Target, an AP2 domain-containing protein from Gammaproteobacteria: MAIYDHKYGDLPYFRVFRAWGGTEYQEYVRIKRSRKAAYNKAKAIDEKLAQRQKAYYTAQAYTKEFHMRPDGRIRGVRRIIVRRKGRNPTEVFELRINIPWEDDIRRTTLSIDVHGFDKAFNMAVEKVAEWYGLASDSEAKKAMKASYDVYRLQTDPQANTDKPVKANKQQAEKESSAVQKAKDEIGSFAERLLGDIKKFTGSKK

Starting binder, an 81-residue minibinder: NKEFSEEEIEELEEAFILFGYSEEFAKKLAESAKRFKEEMPDVSNEDIIKMLIMFYAYGGKEEQLEKFLEKQKKIIKKENQ

Predicted structure:
Amino acid sequence: MAIYDHKYGDLPYFRVFRAWGGTEYQEYVRIKRSRKAAYNKAKAIDEKLAQRQKAYYTAQAYTKEFHMRPDGRIRGVRRIIVRRKGRNPTEVFELRINIPWEDDIRRTTLSIDVHGFDKAFNMAVEKVAEWYGLASDSEAKKAMKASYDVYRLQTDPQANTDKPVKANKQQAEKESSAVQKAKDEIGSFAERLLGDIKKFTGSKK
Amino acid sequence: NKEFSEEEIEELEEAFILFGYSEEFAKKLAESAKRFKEEMPDVSNEDIIKMLIMFYAYGGKEEQLEKFLEKQKKIIKKENQ
């Protein structure tokens, strides 16, 4: 509840106040003959602000889920072992990020063997956040940092070898299935948000 | 294939304000739906709305809107071939 008594000079008001997203929203209701009538009006205003605030946090929560897979991994970040002919296997974080307003996929690898797991993981999170332009305190970046245990406890040593072709075909089939799941999740997010938009915009209240 | 009504554009603008965009950019973003429909009339209004919501979900900002829309047109044209 965000209704407070307020005076402007000698005139009494209810002040309705809520804050979200770095913005303050406030309205005043004059208390004239009936304090109860003024309060009921202030309550109706506060209920509308509460609906707007809920919509904002609902969208913010969905936004961070958009960067994270259902299994808790960061979209486009894999922990893999790279096996190349004539070389020792290396463990890396492989980053492949398709930024929606860029033509090319951004790619890099960060060696776990060279940097150690903790440093390589932190470097991966910072690089993804940089590529998306996420603020250092964004909810998406916090969720990415929280994925540490998912990657640390990963026991599937699935190799991503440049060769042989059969391994590449199997990986391509898995990636195609994962891409289809990601598209379905985006559609589900959009459907929920469209439904919420209709609840907030279709009302003639 | 019908064009966006003014009411639909106002609803989109209000929704983007609710999600945290400035009033100025929310208006630009909602108006971009009309422009996209003019250029891509075979794309449903619902799919255009989903596309703009995806732009928001990725954290899209004003300076990235035109590149995003152009990329989506390219993707759609490839899928229709």

The site combined a largely hydrophobic helical surface of the target, including Phe66, Phe189, Leu193 and Ile197, with a loop carrying Pro100 and Trp101. Binder helices 1 and 3 lay against the helical surface, while helices 3 and 4 met the loop. All structures and binding outcomes here were computed predictions, never measured in an assay.

## Mutant 1

I53V with Y56F rendered the binder more potent in prediction than the start. In helix 3, Val53 traded target Phe189 for Leu193. Phe56 gave up tyrosine's hydrogen bond to target Gln60 but reached Thr63 and Leu193, suggesting that nonpolar contact suited this patch. The pair became the running best.

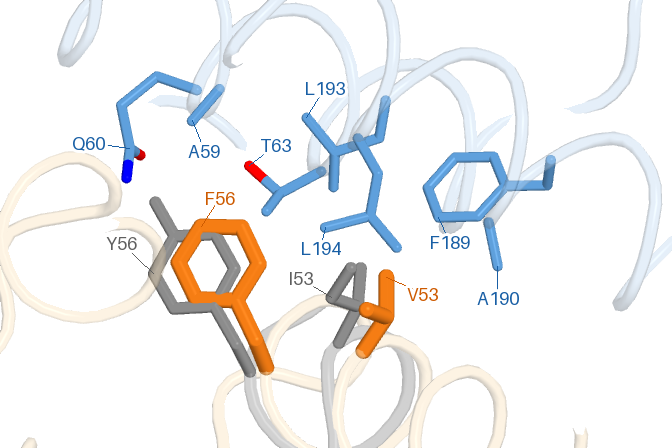
Y56F and I53V near target Gln60, Thr63 and Leu193, with old side chains gray, new ones orange and target residues blue. Each close-up shows one of several predicted models, with close polar atoms joined by dashes; some don't hold up in repeat predictions, and the text doesn't count them.

## Mutant 2

E24K with Y58K greatly diminished predicted binding, and the binder could not be placed reliably. Glu24, in helix 2, had made no lasting target contact, whereas Tyr58 had nestled against target Phe66, Pro100, Trp101 and Tyr132. Replacing that ring with a charge was the likelier cause.

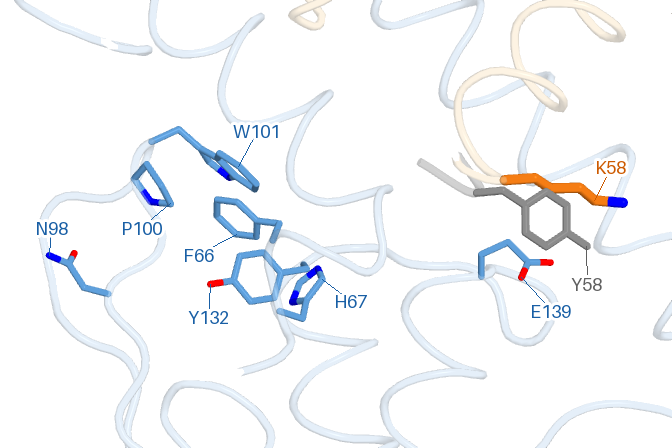
Y58K near target Phe66, Pro100, Trp101 and Tyr132.

## Mutant 3

K50F, A57N and K61L produced far looser predicted binding than the running best. The pose was uncertain, leaving only the old contacts as clues. The edits removed Lys50's salt bridge to target Glu191 and loop residue Lys61's hydrogen bond to the target Gly133 backbone, and made position 57 polar beside target Phe66 and Phe189.

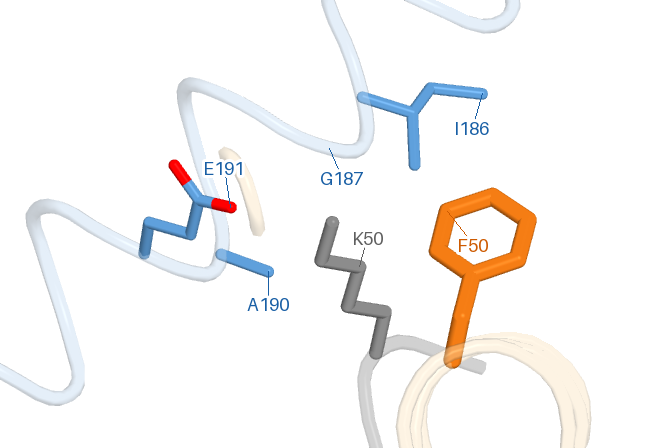
K50F, overlaid on the earlier pose, near target Ala190 and Glu191.

## Mutant 4

F55H, F56M and K71R left the binder far less potent in prediction. His55 still met target Trp101, and Arg71 in helix 4 still bonded to the target loop, but Met56 only grazed target Thr63. The binder shifted and helix 1 lost contacts, perhaps because the ring at 56 had steadied it.

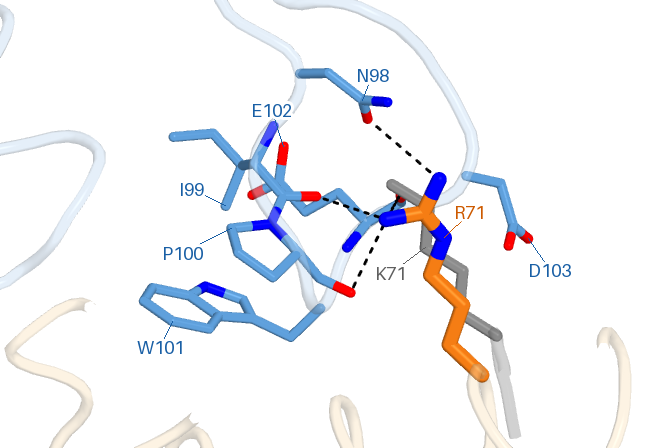
K71R near target Asn98, Pro100 and Glu102.

## Mutant 5

F19L with K67R diminished predicted binding. Leu19 in helix 1 kept target Leu193 and Ile197. Arg67 in helix 4 bonded to the backbone of target Trp101, which lysine had rested against, while binder Lys71 lost its bonds to target Asn98 and Ile99. The new bond may not have repaid those losses.

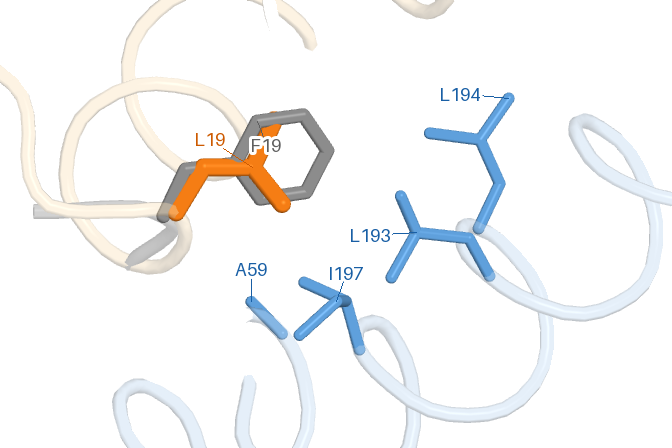
F19L near target Leu193 and Ile197.

## Mutant 6

K50L with K71E produced much looser predicted binding, with no dependable placement. Leucine could not form the salt bridge to target Glu191. Glutamate could not donate Lys71's hydrogen bonds to the target loop, and may have been repelled by Glu102.

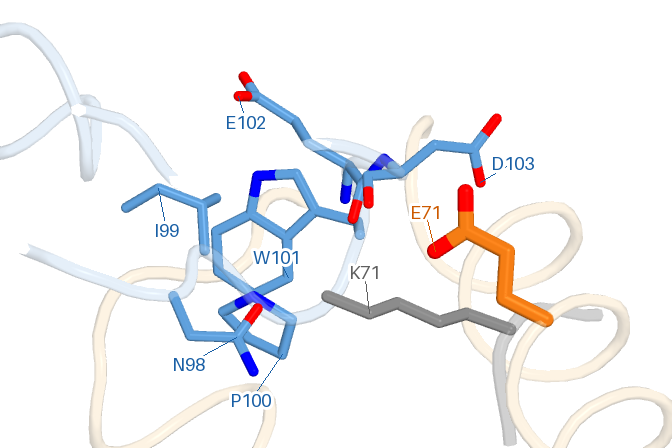
K71E, overlaid on the earlier pose, near target Asn98, Ile99 and Glu102.

## Mutant 7

M54Q with Y58L rendered the binder far less potent in the model. Polar Gln54 kept target Ile186 but lost Phe66. Leu58 retained tyrosine's partners, so the contacts explained little, though a branched chain may have fitted those target rings less well than a flat one.

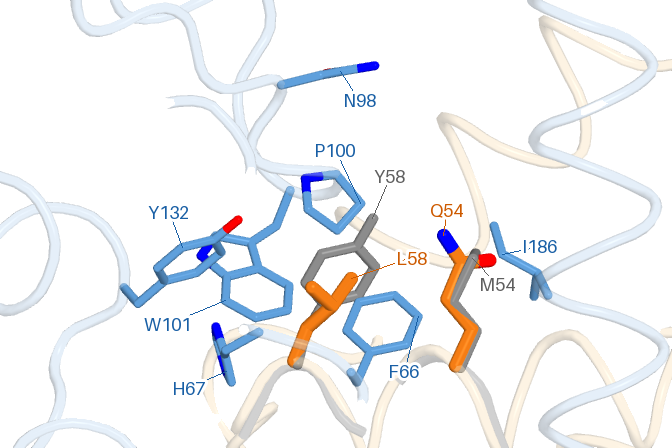
Y58L and M54Q near target Phe66, Trp101 and Ile186.

## Mutant 8

L18K, E46S and Y58K sharply diminished predicted binding and left the pose unresolved. Leu18 in helix 1 had touched target Arg52, Ala55, Ile197, Phe200 and Thr201, unpromising surroundings for lysine. Removing helix 3's Glu46 from beside the like-charged target Glu191 evidently could not offset the two new lysines.

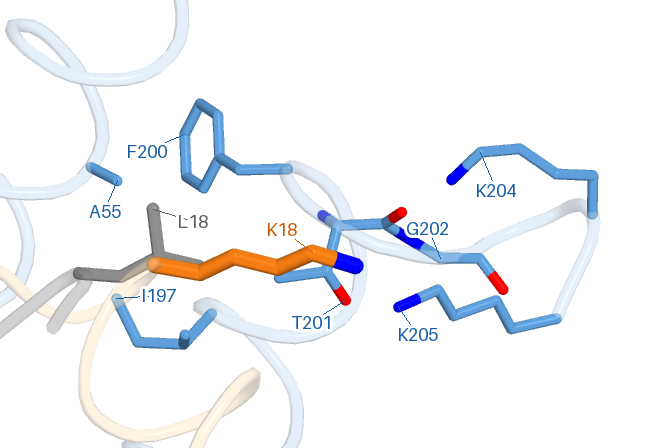
L18K, overlaid on the earlier pose, near target Ala55, Ile197 and Phe200.

## Mutant 9

A57L with Q64H produced tighter predicted binding than the running best. Ala57 had reached target Phe66 and Phe189, and leucine added Tyr62, Thr63 and Leu193, probably filling spare hydrophobic space. His64 in helix 4 touched target Trp101, as glutamine had. Both edits were carried forward.

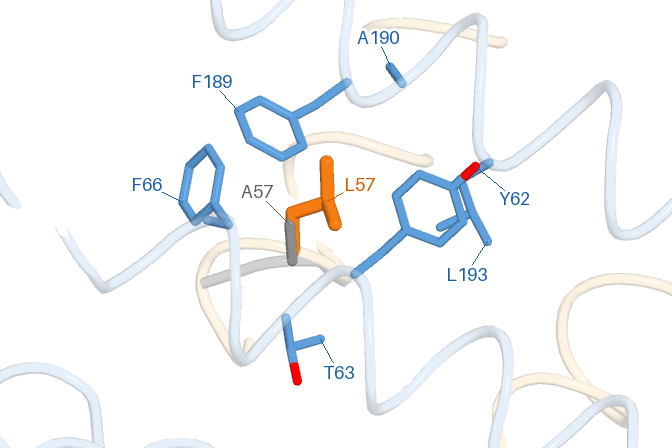
A57L near target Tyr62, Phe66, Phe189 and Leu193.

## Mutant 10

F19R with E46M made the binder far less potent in prediction. Phe19 had covered target Ala59, Leu193 and Ile197, whereas arginine made only glancing contacts, plausibly because its charge suited that surface poorly. Met46 reached target Leu194, but the binder shifted and its Glu14 lost target Thr201 and Gly202.

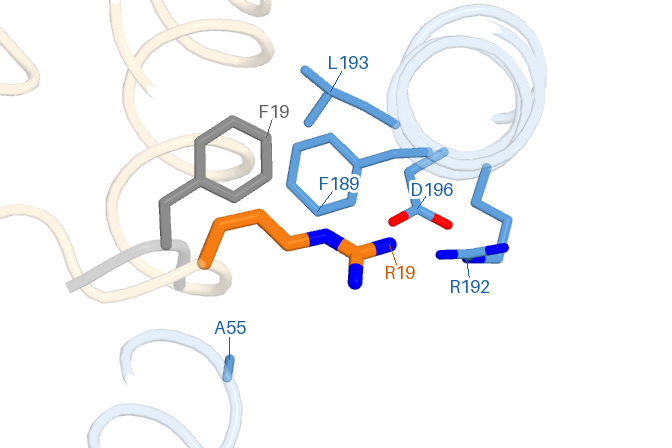
F19R near target Leu193 and Asp196, with the old binder overlaid on the new pose.

## Mutant 11

E11I, L57F and Y58W diminished predicted binding. Position 11, in helix 1, stayed clear of the target. Both larger rings kept their predecessors' partners, and Phe57 added target Ala190 and a backbone hydrogen bond to His67. However, binder Leu18 lost target Ala55 and Phe200, so the extra bulk may have nudged helix 1.

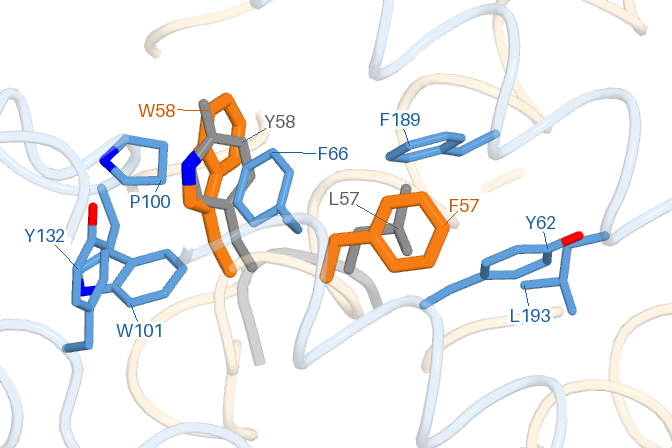
L57F and Y58W near target Phe66, Trp101 and Phe189.

## Mutant 12

L18Y with L57F produced far looser predicted binding. Tyr18 gained target Ile197 but lost Phe200 and Thr201. Phe57 exchanged target Thr63 and Leu193 for Ala59 and Ile186, and binder Val53 also lost Leu193. Rings at these positions perhaps seated less well than leucines.

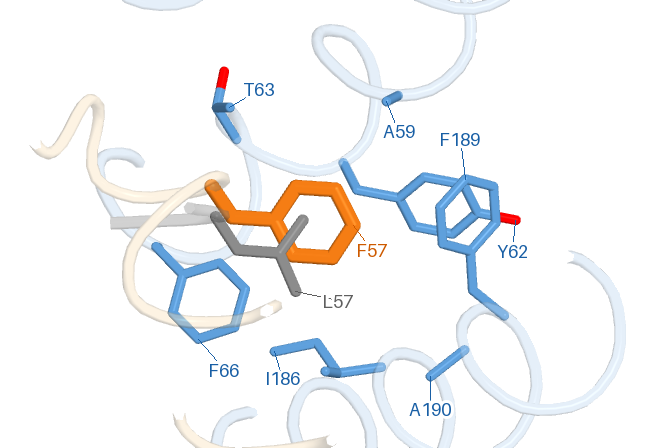
L57F near target Tyr62, Phe66 and Phe189.

## Mutant 13

F56L with L57K left the binder much less potent in the model. Leu56 merely brushed target Thr63, and Lys57 brought a charge among target Tyr62, Phe66 and Phe189. Both lost target Leu193 and the binder moved, suggesting that helix 3 had lost an anchor.

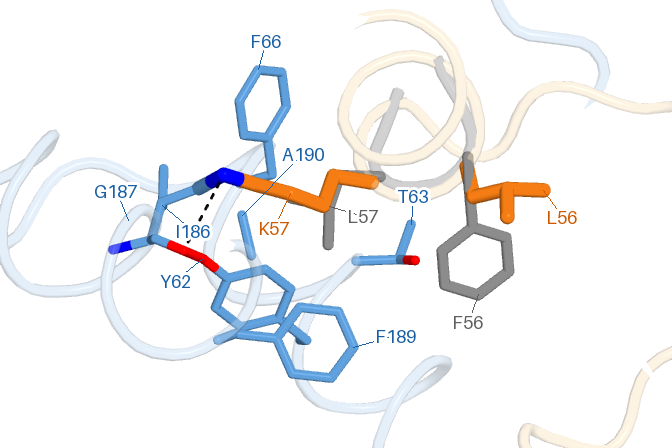
L57K and F56L near target Tyr62, Thr63 and Phe189.

## Mutant 14

L18F, L57M and K67H greatly diminished predicted binding. Phe18 traded target Thr201 for Ile197, and binder His67 bonded to target Asp103. Met57 lost target Thr63 and Leu193, hinting that leucine's branched shape mattered as well as its hydrophobicity, although no edit was isolated.

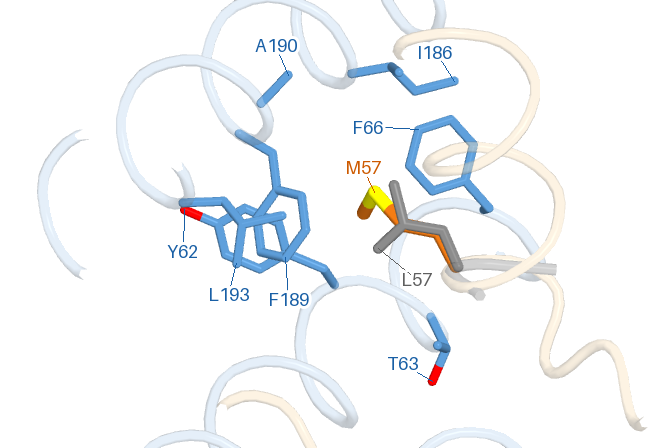
L57M near target Thr63, Phe66 and Leu193.

## Mutant 15

Y58L with H64Y produced far looser predicted binding than the running best. Tyr64 kept target Trp101, but Leu58 lost target Tyr132, and binder Glu79 lost its salt bridge to target Lys183. As in mutant 7, leucine seemed a poor substitute for the ring at 58.

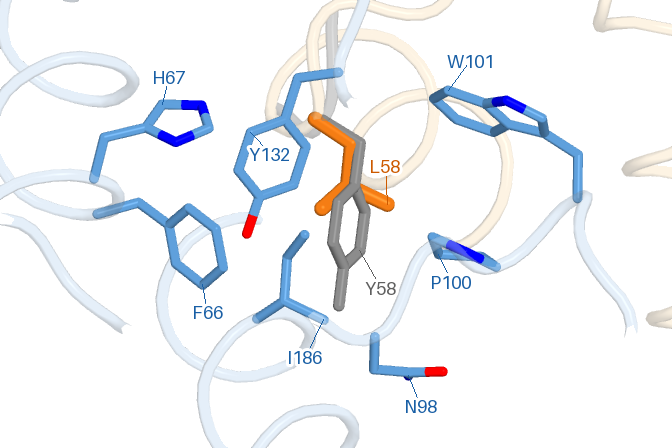
Y58L near target Phe66, Pro100, Trp101 and Tyr132.

## Mutant 16

A15I, M54I and K61S rendered the binder more potent in prediction. Ala15 in helix 1 had scarcely reached target Ile197, whereas isoleucine lay against Leu194, Ile197 and Lys198. Ile54 kept target Ile186 and added Ala190. The added nonpolar contact probably outweighed losing Lys61's bond to target Gly133. This became the running best.

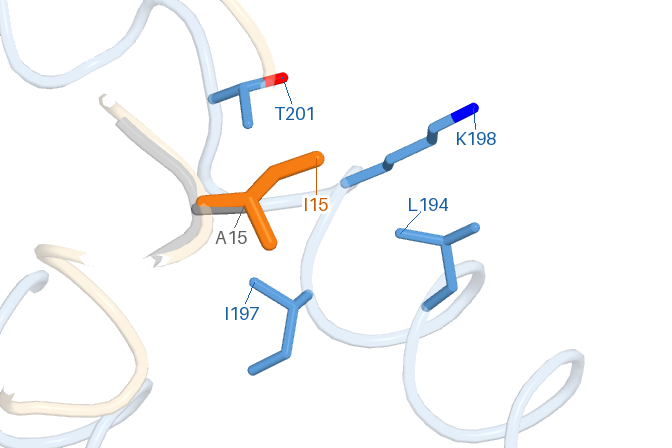
A15I near target Leu194, Ile197 and Lys198.

## Mutant 17

F55R with E79K greatly diminished predicted binding, and the binder adopted a different pose. Arg55 left target Trp101 and bonded to the Pro100 backbone. In helix 4, Lys79 lost glutamate's salt bridge to target Lys183. Either the missing ring or the reversed charge could have been responsible.

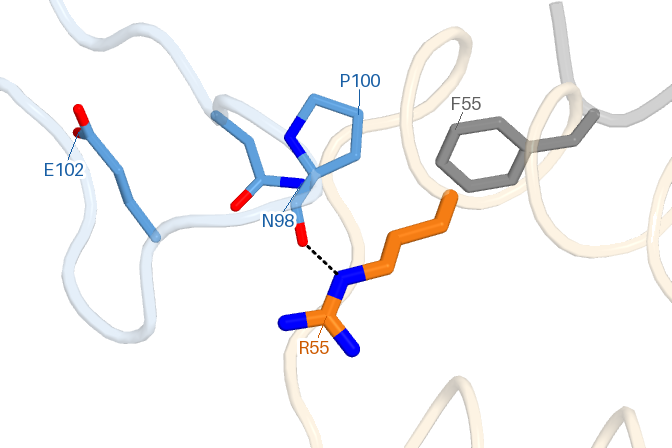
F55R near target Pro100 and Glu102, with the old binder overlaid on the new pose.

## What the predictions favored

Mutant 16 was the overall best, with a confidently modelled interface and far better predicted binding than the start. It carried A15I, I53V, M54I, Y56F, A57L, K61S and Q64H.

Final binder: NKEFSEEEIEELEEIFILFGYSEEFAKKLAESAKRFKEEMPDVSNEDIIKMLVIFFLYGGSEEHLEKFLEKQKKIIKKENQ

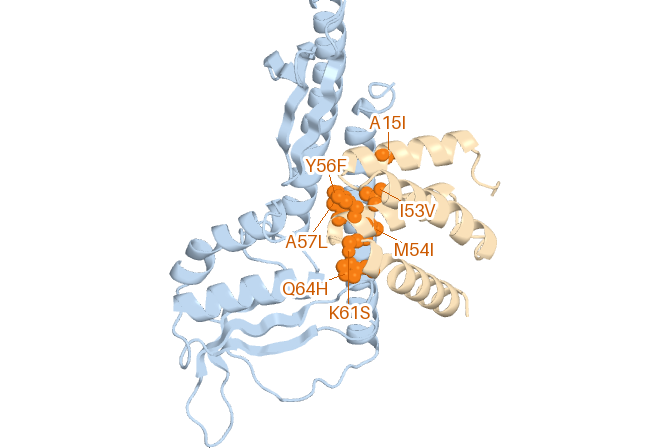
The final complex, with the target pale blue, the binder pale orange and side chains that differ from the start as orange spheres.

Because edits always came in groups, each position's preference remained an inference. Against the target's helices, the predictions favored branched hydrophobic side chains at binder positions 15, 18, 53, 54 and 57, and phenylalanine at 19 and 56. Around target Pro100 and Trp101, they favored Phe55 and Tyr58, alongside the untested Phe68. Binder Lys71 supplied hydrogen bonds to that loop, while Lys50 and Glu79 complemented target Glu191 and Lys183.

The predictions disfavored charges at binder positions 18, 19, 55, 57 and 58, replacing the rings at 56 or 58 with non-aromatic chains, swapping Leu18 or Leu57 for rings, and removing the charges at 50, 71 or 79. They favored fuller nonpolar contact where alanine had left room, with the surrounding polar partnerships largely preserved.